# Nanobody variants against a P2X purinoceptor 7-like protein

Target, P2X purinoceptor 7-like from Clupeocephala: MDPNASFDTEEVEHEYSNAYDGPQPYNYEPARRPRDQEHPRIRRNNGHRREIELWCEENQWRTGQLSWCLCGECQPMTSAVESMCCREVEPFWALVENLTPRPDITCLTLHPGFEACCLNPFVLQIAYMNFRQEHGPLQASRHEQYRYTAYRQVIRWAYGVLGRHIRKPLPSCVVSAIRRQFPEEGGGIYKGFEWPHFGDDQ

Starting nanobody (VHH), numbered sequentially along the chain: QLQLVESGGGLVQAGGSMRLSCAASGFTLIGAAGWHRQAPGKQRELVAKIGRLNIYYDDSVKGRFTISRDNTKNTVYLQMNSLKVEDTAVYYCAALTLEDGEVYRYWGQGTQVTVSS

Predicted starting complex, target first:
């Protein structure tokens, strides 16, 4: 099955208000139909930078809070571009849906392939050697090298091989899991997703 | 029957401690679970969340509250230390589960926490 075959037009009905996302007075009601089960899924097309930027203008409400999280593993982000859940971006969620048998997990970061390929320092060391062969060494701390390599691994896994000028933002849950495994040493500040630049990185 | 059962609320003096428990029955806590609170006249707010990989705390409770999970007892806990009058609220347990590819959020009935000065 082509993971991208379902990228037909998505209905974007109404941006969900974040003013109140909690339960109503019937919080003792039996849980056959929880209150949040019909919360609309909002899917972001990660295909083009301009489409992502327009989406971000309409989705600034997502920053600093988690009412939009469908997977349970997201953290609040300071930018809208990363304030999204793996379940909201088809190439990421397709990785879970394509497993046979389908696992009983809510988030891509719980996929056994994610732990093996994106959180394993030995796997990341080998992947970094391949990066270094193509692009030269990355002037960064050990954890920074691991995080960068892990981000590349998950992008290749979800999207395949991309062109040199194509960068895809990562969901909050993915960024958070990688940063938990390979934290900033000395308490540095996460800078967030940045669009590609051609600078002096030689 | 799927439900979340909270316990541990009550009255406590400011500076004191209290532990809330939330046990799931009828399903296994395989997704994220957490605690929200709602004070009179205010909106419900997320206090703490524990996923399989990540923990979140609201800034107002960071350093004072600790969320934990015991998978063998199918239970999530909120240890609340250095309690303040401002922590007075109804505390609700919430948990995520997956049924046939769809995410559901279940809520408990709520438990009152009252912090007296």
């Amino acid at each position: 099955m082509d993971p991208n075959a379902s990228f037909d037009t998505e209905e974007v009905e109404h941006e969900y208000s974040n003013a109140y996302d909690g339960p109503q007075p019937y919080n003792y009601e039996p849980a056959r139909r929880p209150r949040d089960q019909e919360h609309p899924r909002i899917r972001r097309n990660n295909g083009h930078r301009r489409e992502i930027e327009l989406w971000c203008e309409e989705n600034q409400w997502r920053t600093g809070q988690l009412s939009w999280c469908l997977c349970g593993e997201c953290q609040p982000m300071t930018s809208a571009v990363e304030s999204m859940c793996c379940r909201e971006v088809e190439p990421f969620w397709a990785l879970v849906e394509n497993l046979t048998p389908r696992p009983d997990i809510t988030c891509l970061t719980l996929h056994p392939g994610f732990e093996a390929c994106c959180l394993n320092p030995f796997v990341l060391q080998i992947a970094y050697m391949n990066f270094r062969q193509e692009h030269g060494p990355l002037q960064a701390s050990r954890h920074e090298q691991y995080r960068y390599t892990a981000y590349r691994q998950v992008i290749r896994w979800a999207y395949g091989v991309l062109g040199r000028h194509i960068r895809k933002p990562l969901p909050s849950c993915v960024v958070s899991a990688i940063r938990r495994q390979f934290p900033e040493e000395g308490g540095g500040i996460y800078k967030g997703f940045e669009w590609p630049h051609f600078g002096d990185d030689q | 029957q799927l439900q979340l059962v909270e316990s541990g609320g009550g009255l406590v003096q400011a500076g004191g401690s209290m532990r809330l428990s939330c046990a799931a029955s009828g399903f296994t806590l395989i997704g994220a679970a957490g605690w929200h609170r709602q004070a009179p006249g205010k909106q419900r707010e997320l206090v703490a969340k524990i996923g399989r990989l990540n923990i979140y705390y609201d800034d107002s409770v960071k350093g004072r509250f600790t969320i934990s999970r015991d998978n063998t007892k199918n239970t999530v806990y909120l240890q609340m230390n250095s309690l303040k009058v401002e922590d007075t609220a109804v505390y609700y347990c919430a948990a995520l589960t997956l049924e046939d590819g769809e995410v559901y959020r279940y809520w408990g009935q709520g438990t009152q926490v009252t912090v007296s000065s």

All structures and binding outcomes were computed rather than measured.

## The CDR3 loop and CDR2 position 54

The first design carried Y104R, and its predicted hold on the target was looser than that of the starting nanobody. Binder Tyr104 had rested against target Gln37, whereas the arginine variant could not be placed reliably, leaving the cause uncertain. The starting sequence remained the current lead.

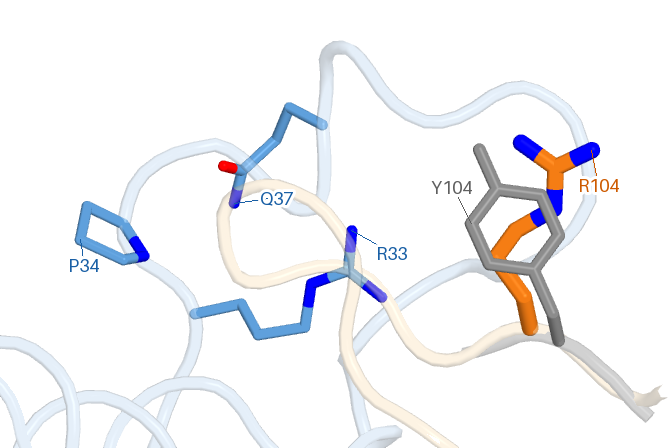
Y104R near target Arg33, Pro34 and Gln37, with the old side chain gray, the new one orange and target residues blue. Only one of the repeated predictions is pictured each time, with dashes for its possible hydrogen bonds; only those that persist from model to model count as bonds in the text.

After N54S/V103P, the binder was predicted to hold on more tightly than the current lead. Binder Asn54 had bonded to target Glu73 through backbone atoms on one side or the other; Ser54 formed a hydrogen bond between the side chains. Binder Pro103 kept valine's contact with target Arg87. The pose shifted, bringing binder Leu96 against target Cys71 and Thr106 and breaking the bond from binder Gly101 to target Arg87. Neither change could be credited alone, and both were carried forward.

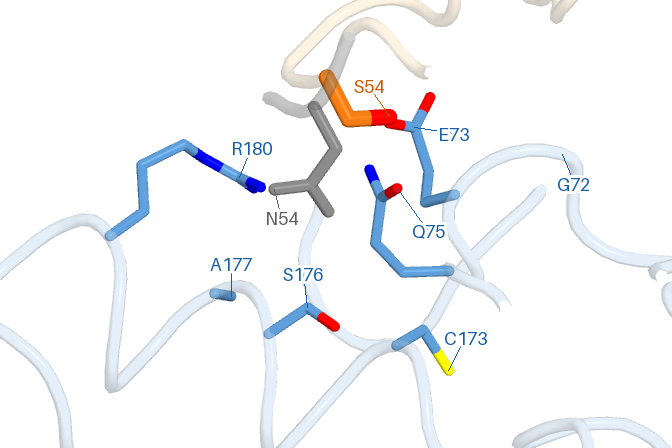
N54S near target Glu73, Gln75 and Arg180.

With S54Q, the modelled hold loosened sharply, and serine was retained. Binder Ser54 had hydrogen-bonded to target Glu73, but glutamine gave no dependable complex. Its longer side chain may have been too large for this site.

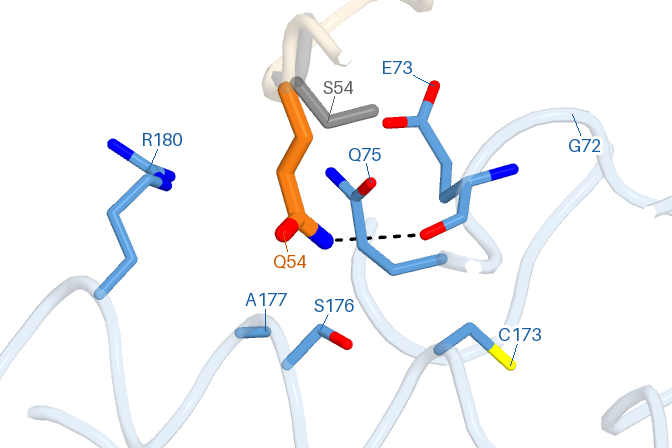
S54Q with target Glu73, Ser176, Ala177 and Arg180.

## The CDR1 edge and neighbouring loop contacts

The next design, I30T/P103I, had a predicted hold neither tighter nor looser than the current lead's. Binder Thr30 lost isoleucine's marginal contact with target Asp104, while binder Ile103 reached target Leu70 and Thr106 as well as Arg87. In the shifted pose, binder Leu96 left target Cys71 and Thr106, and binder Leu98 left target Asp104. Gains and losses may have cancelled; neither change was kept.

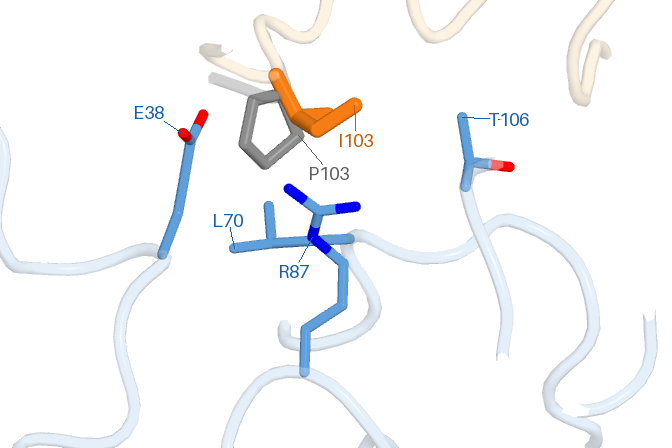
P103I near target Leu70, Arg87 and Thr106, with the old binder superposed on the new pose.

After R52K/L96D, the binder was expected to hold on more loosely, and the pair was dropped. Binder Lys52 preserved arginine's contacts with target Glu73 and Leu110, but binder Asp96 lost leucine's with target Cys71 and Thr106. The pose moved, and binder Arg105 lost its hydrogen bond to target Cys69. A charge at a formerly nonpolar contact was the likelier cause, although it was not tested alone.

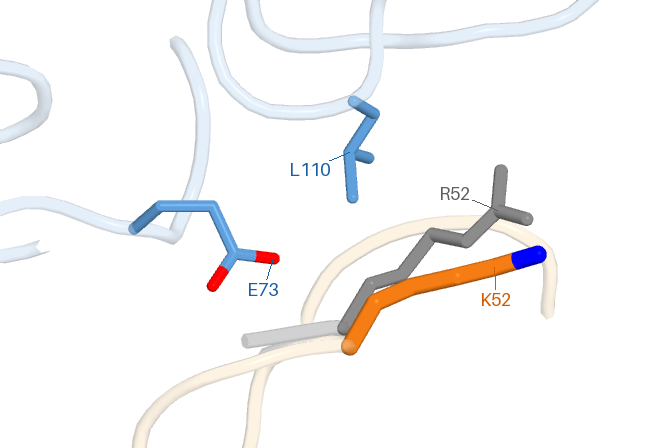
R52K beside target Glu73 and Leu110, with the old binder superposed on the new pose.

With I30K/G51H, the computed hold became far looser, and both changes were discarded. Binder Ile30 had only grazed target Asp104, as binder Gly51 had target Gly72 and Glu73. The variant had no reliable placement. Histidine may have crowded a space suited to glycine, though the lysine could also have contributed.

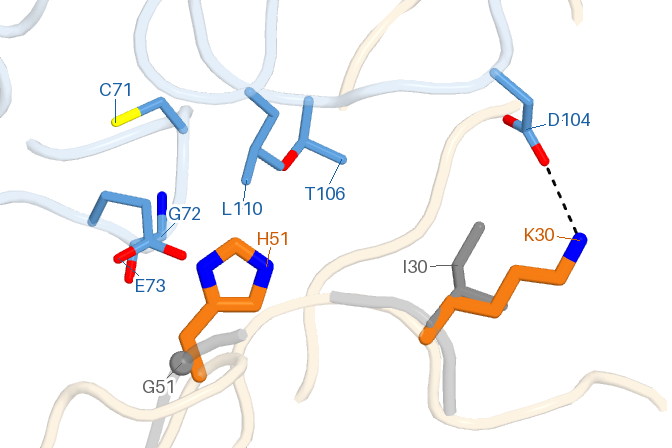
I30K/G51H near target Gly72, Glu73 and Asp104.

## CDR2 along target Glu73 to Pro76

The single change L53F gave a looser predicted hold and was not kept. Binder Phe53 retained the backbone hydrogen bonds to target Glu73 and Arg180 and the contact with target Leu110, but lost target Thr109. The rigid ring probably fitted this surface less well than branched leucine.

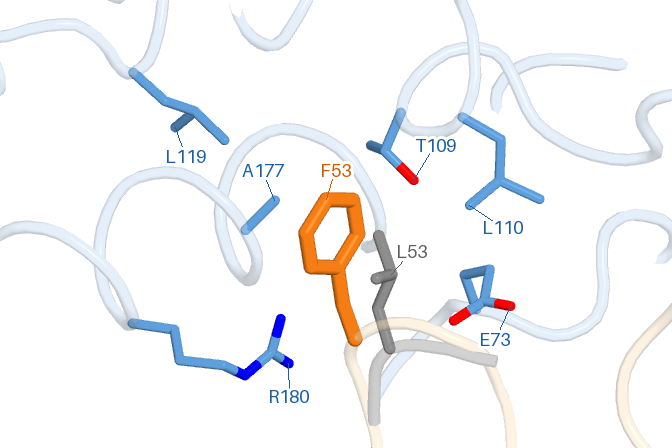
L53F among target Glu73, Thr109, Leu110 and Arg180.

After S54N/I55T, the modelled binder held on far more loosely than the current lead, which stayed in place. Binder Ser54 had bonded to target Glu73, and the backbone of binder Ile55 to target Gln75; the variant yielded no trustworthy pose. Because the starting nanobody had accommodated Asn54, asparagine alone was not an obvious explanation.

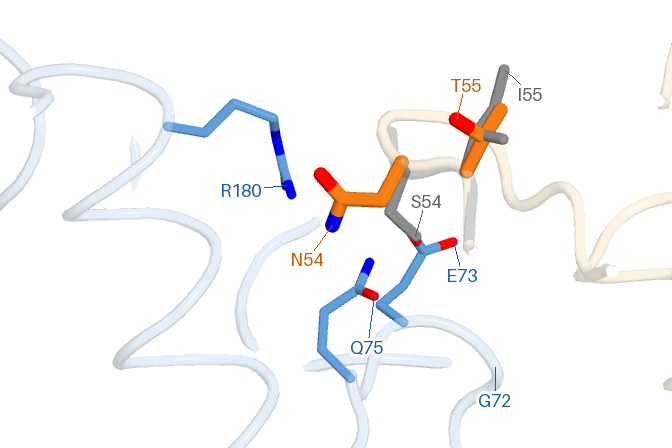
S54N/I55T near target Glu73 and Gln75, with the variant superposed on the earlier design's pose.

With I55N/Y56H, the predicted hold loosened, and neither change was adopted. Binder Asn55 merely brushed target Gln75, losing the backbone hydrogen bond, while binder His56 stayed against target Pro76. Target Arg180 switched its hydrogen bond from binder Leu53 to Ser54, which let go of target Glu73. This rearranged bonding may have accounted for the loss.

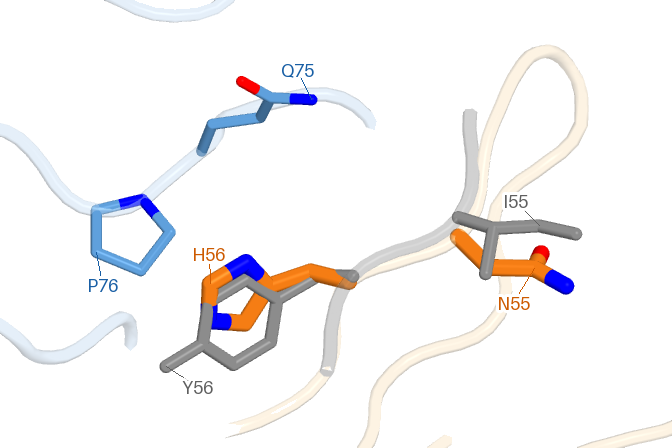
I55N/Y56H beside target Gln75 and Pro76.

## CDR3 around target Leu70

For Y56F/L96I, the computed hold was tighter, and this design became the current lead. Binder Phe56 lay against target Pro76 as tyrosine had, while binder Ile96 met target Leu70 instead of Cys71 and Thr106. As the pose shifted, binder Arg105 also reached target Leu70, binder Tyr104 met target Arg35, and binder Gly101 regained its bond to target Arg87. These gains apparently outweighed the separation of binder Leu53 from target Thr109.

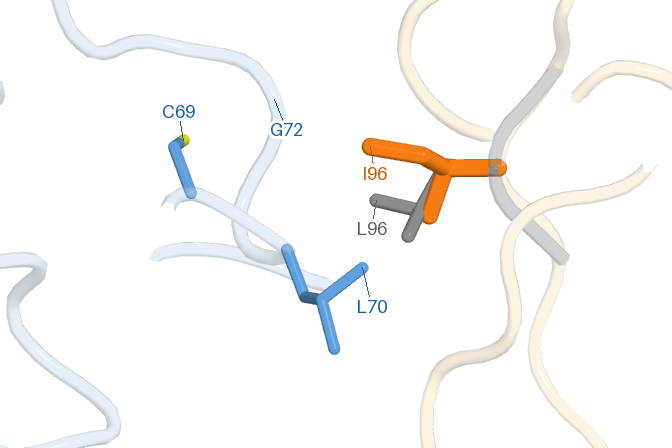
L96I near target Cys69, Leu70 and Gly72, with the old binder superposed on the new pose.

After I96L/R105G, the binder was predicted to hold on far more loosely, and the design was set aside. Binder Leu96 returned from target Leu70 to Cys71 and Thr106. Binder Gly105 lost both arginine's hydrogen bond to the target Cys69 backbone and its contact with target Leu70. The drop exceeded the preceding gain, suggesting that removing arginine added to any cost of restoring leucine.

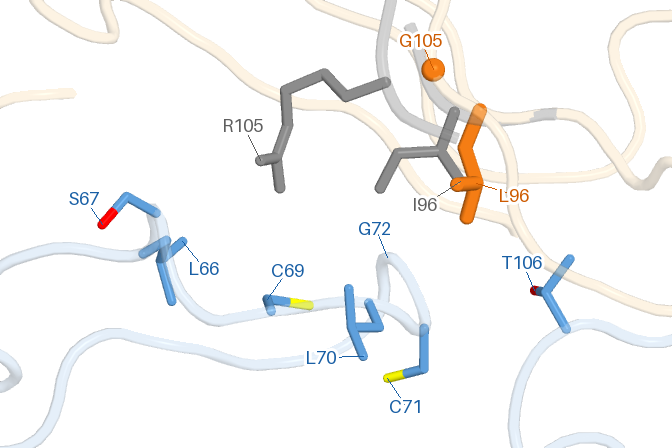
I96L/R105G with target Cys69, Leu70, Cys71 and Thr106.

With I96L/E99R, the modelled hold loosened greatly, leaving the current lead unchanged. Binder Leu96 again traded target Leu70 for Cys71 and Thr106. Binder Glu99 had formed a salt bridge with target Arg35, whereas its arginine replacement found no stable partner. Repulsion between like charges was plausible, but could not be separated from the other change.

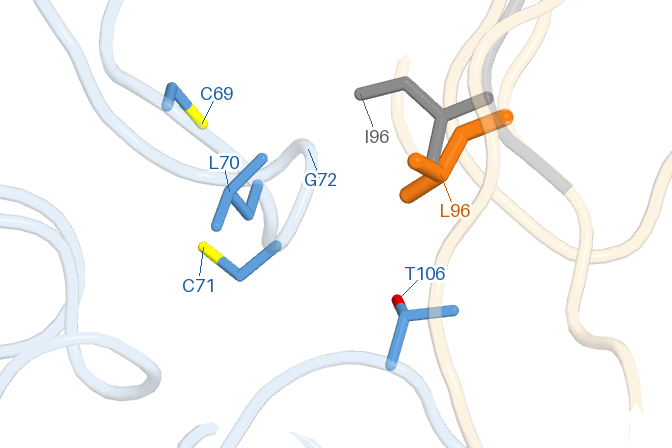
I96L near target Leu70, Cys71 and Thr106.

The change P103H made the expected hold looser, so proline stayed. Binder His103 kept the contacts with target Leu70 and Arg87, added target Trp93 and hydrogen-bonded to the target Thr106 backbone. However, the pose shifted, parting binder Lys49, Ile96 and Leu98 from target Leu66, Leu70 and Asp104, respectively. The larger ring seemed to gain its contacts at the expense of others.

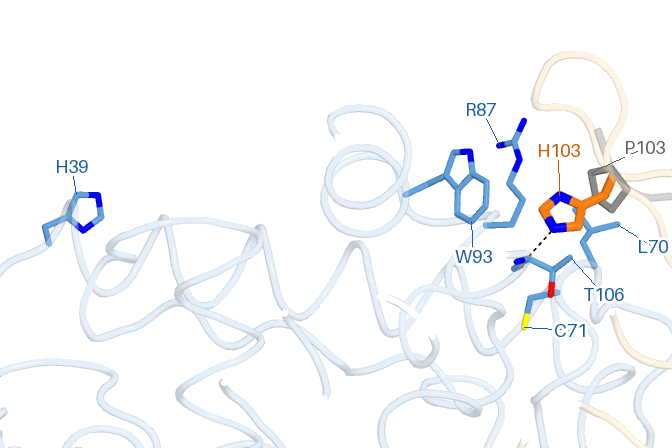
P103H among target Leu70, Arg87, Trp93 and Thr106.

## The contacts at target Pro76 and Thr106

After F56Y, the binder was predicted to hold on about as tightly as the current lead, and phenylalanine was retained. Both rings rested on target Pro76, so the hydroxyl appeared to matter little. This reversal pointed to L96I as the source of the earlier gain from Y56F/L96I.

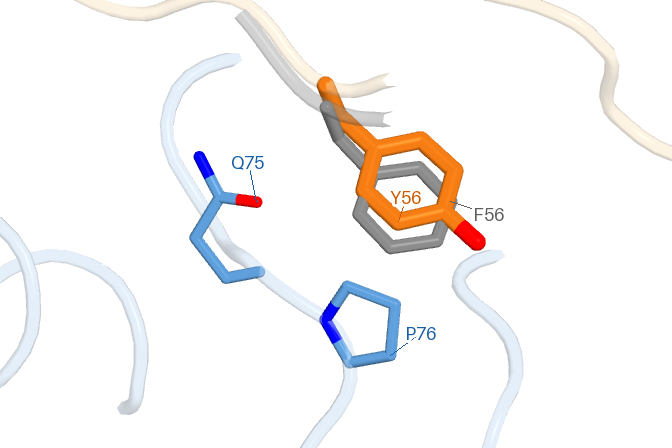
F56Y beside target Gln75 and Pro76.

With G31E, the computed hold tightened, and the change was carried forward. Binder Gly31 had scarcely reached target Thr106, whereas glutamate settled against it. In the shifted pose, binder Phe56 met target Gln75 and binder Arg105 bonded to the target Leu66 backbone, although binder Gly101 and Tyr104 lost their links to target Arg87 and Arg35. No salt bridge appeared for the glutamate, so its reach may have mattered more than its charge.

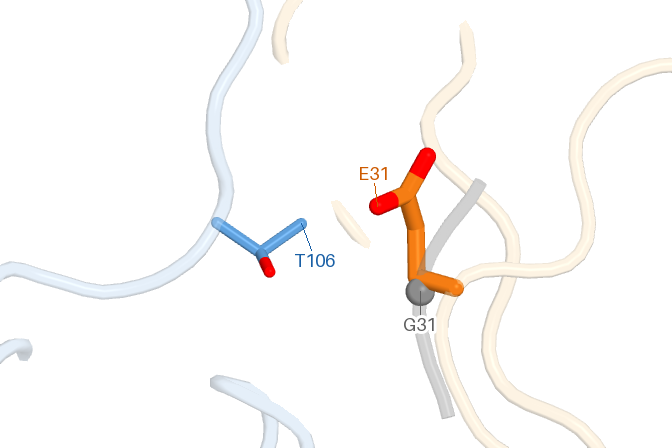
G31E next to target Thr106.

For F56R, the predicted hold was far looser, and the change was rejected. Binder Phe56 had lain against target Gln75 and Pro76, but the arginine variant could not be positioned with confidence. A flexible, charged side chain was probably a poor substitute for an aromatic ring against proline.

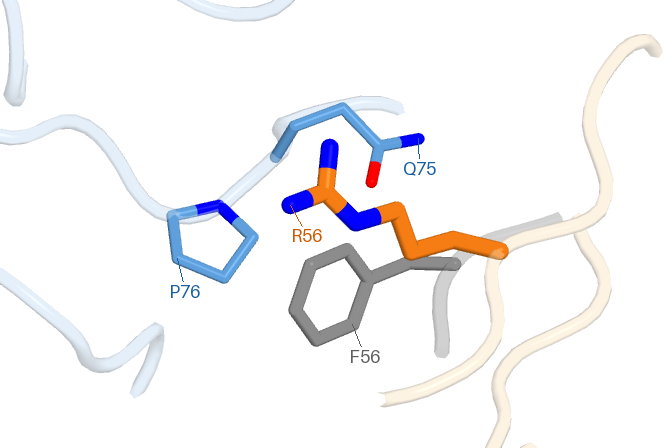
F56R near target Gln75 and Pro76.

## The interface as a whole

The best design carried G31E/N54S/Y56F/L96I/V103P. Its interface was modelled with confidence, and its predicted hold was far tighter than the starting nanobody's.

Its sequence: QLQLVESGGGLVQAGGSMRLSCAASGFTLIEAAGWHRQAPGKQRELVAKIGRLSIFYDDSVKGRFTISRDNTKNTVYLQMNSLKVEDTAVYYCAAITLEDGEPYRYWGQGTQVTVSS

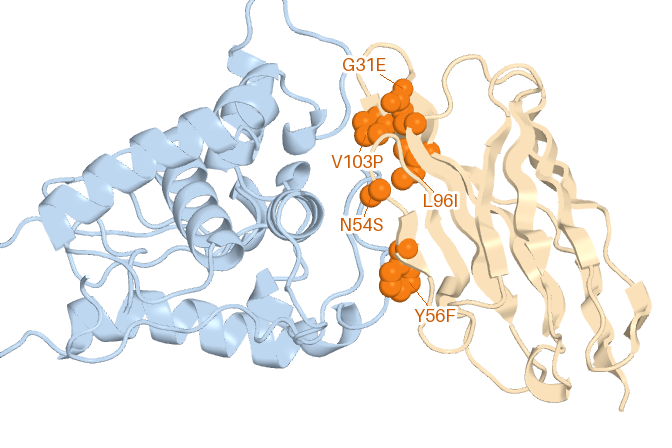
The whole final complex, with the target pale blue, the binder pale orange and side chains differing from the start as orange spheres.

The predictions favored a binder whose CDR2 hydrogen-bonded along target Gly72 to Cys74, using the side chains of binder Lys49 and Ser54 and the backbone of binder residues 52 to 54. In this loop they preferred leucine at 53 against target Leu110, a small polar serine at 54 beside target Glu73, and phenylalanine or tyrosine at 56 against target Pro76.

In CDR3, they favored nonpolar Ile96 and compact Pro103 around target Leu70, with binder Leu98 against target Asp104 and Thr106. The long side chain of binder Arg105 donated hydrogen bonds to the backbone of target Leu66, Ser67 and Cys69. In CDR1, glutamate at 31, reaching target Thr106, was preferred to glycine.

The predictions argued against phenylalanine at binder position 53, glutamine at 54, histidine at 103 and arginine at 56 or 104. Less certainly, because the evidence came from paired changes, they also disfavored bulk at binder position 51, polar replacements at 55, aspartate at 96, charge reversal at 99 and loss of the arginine at 105.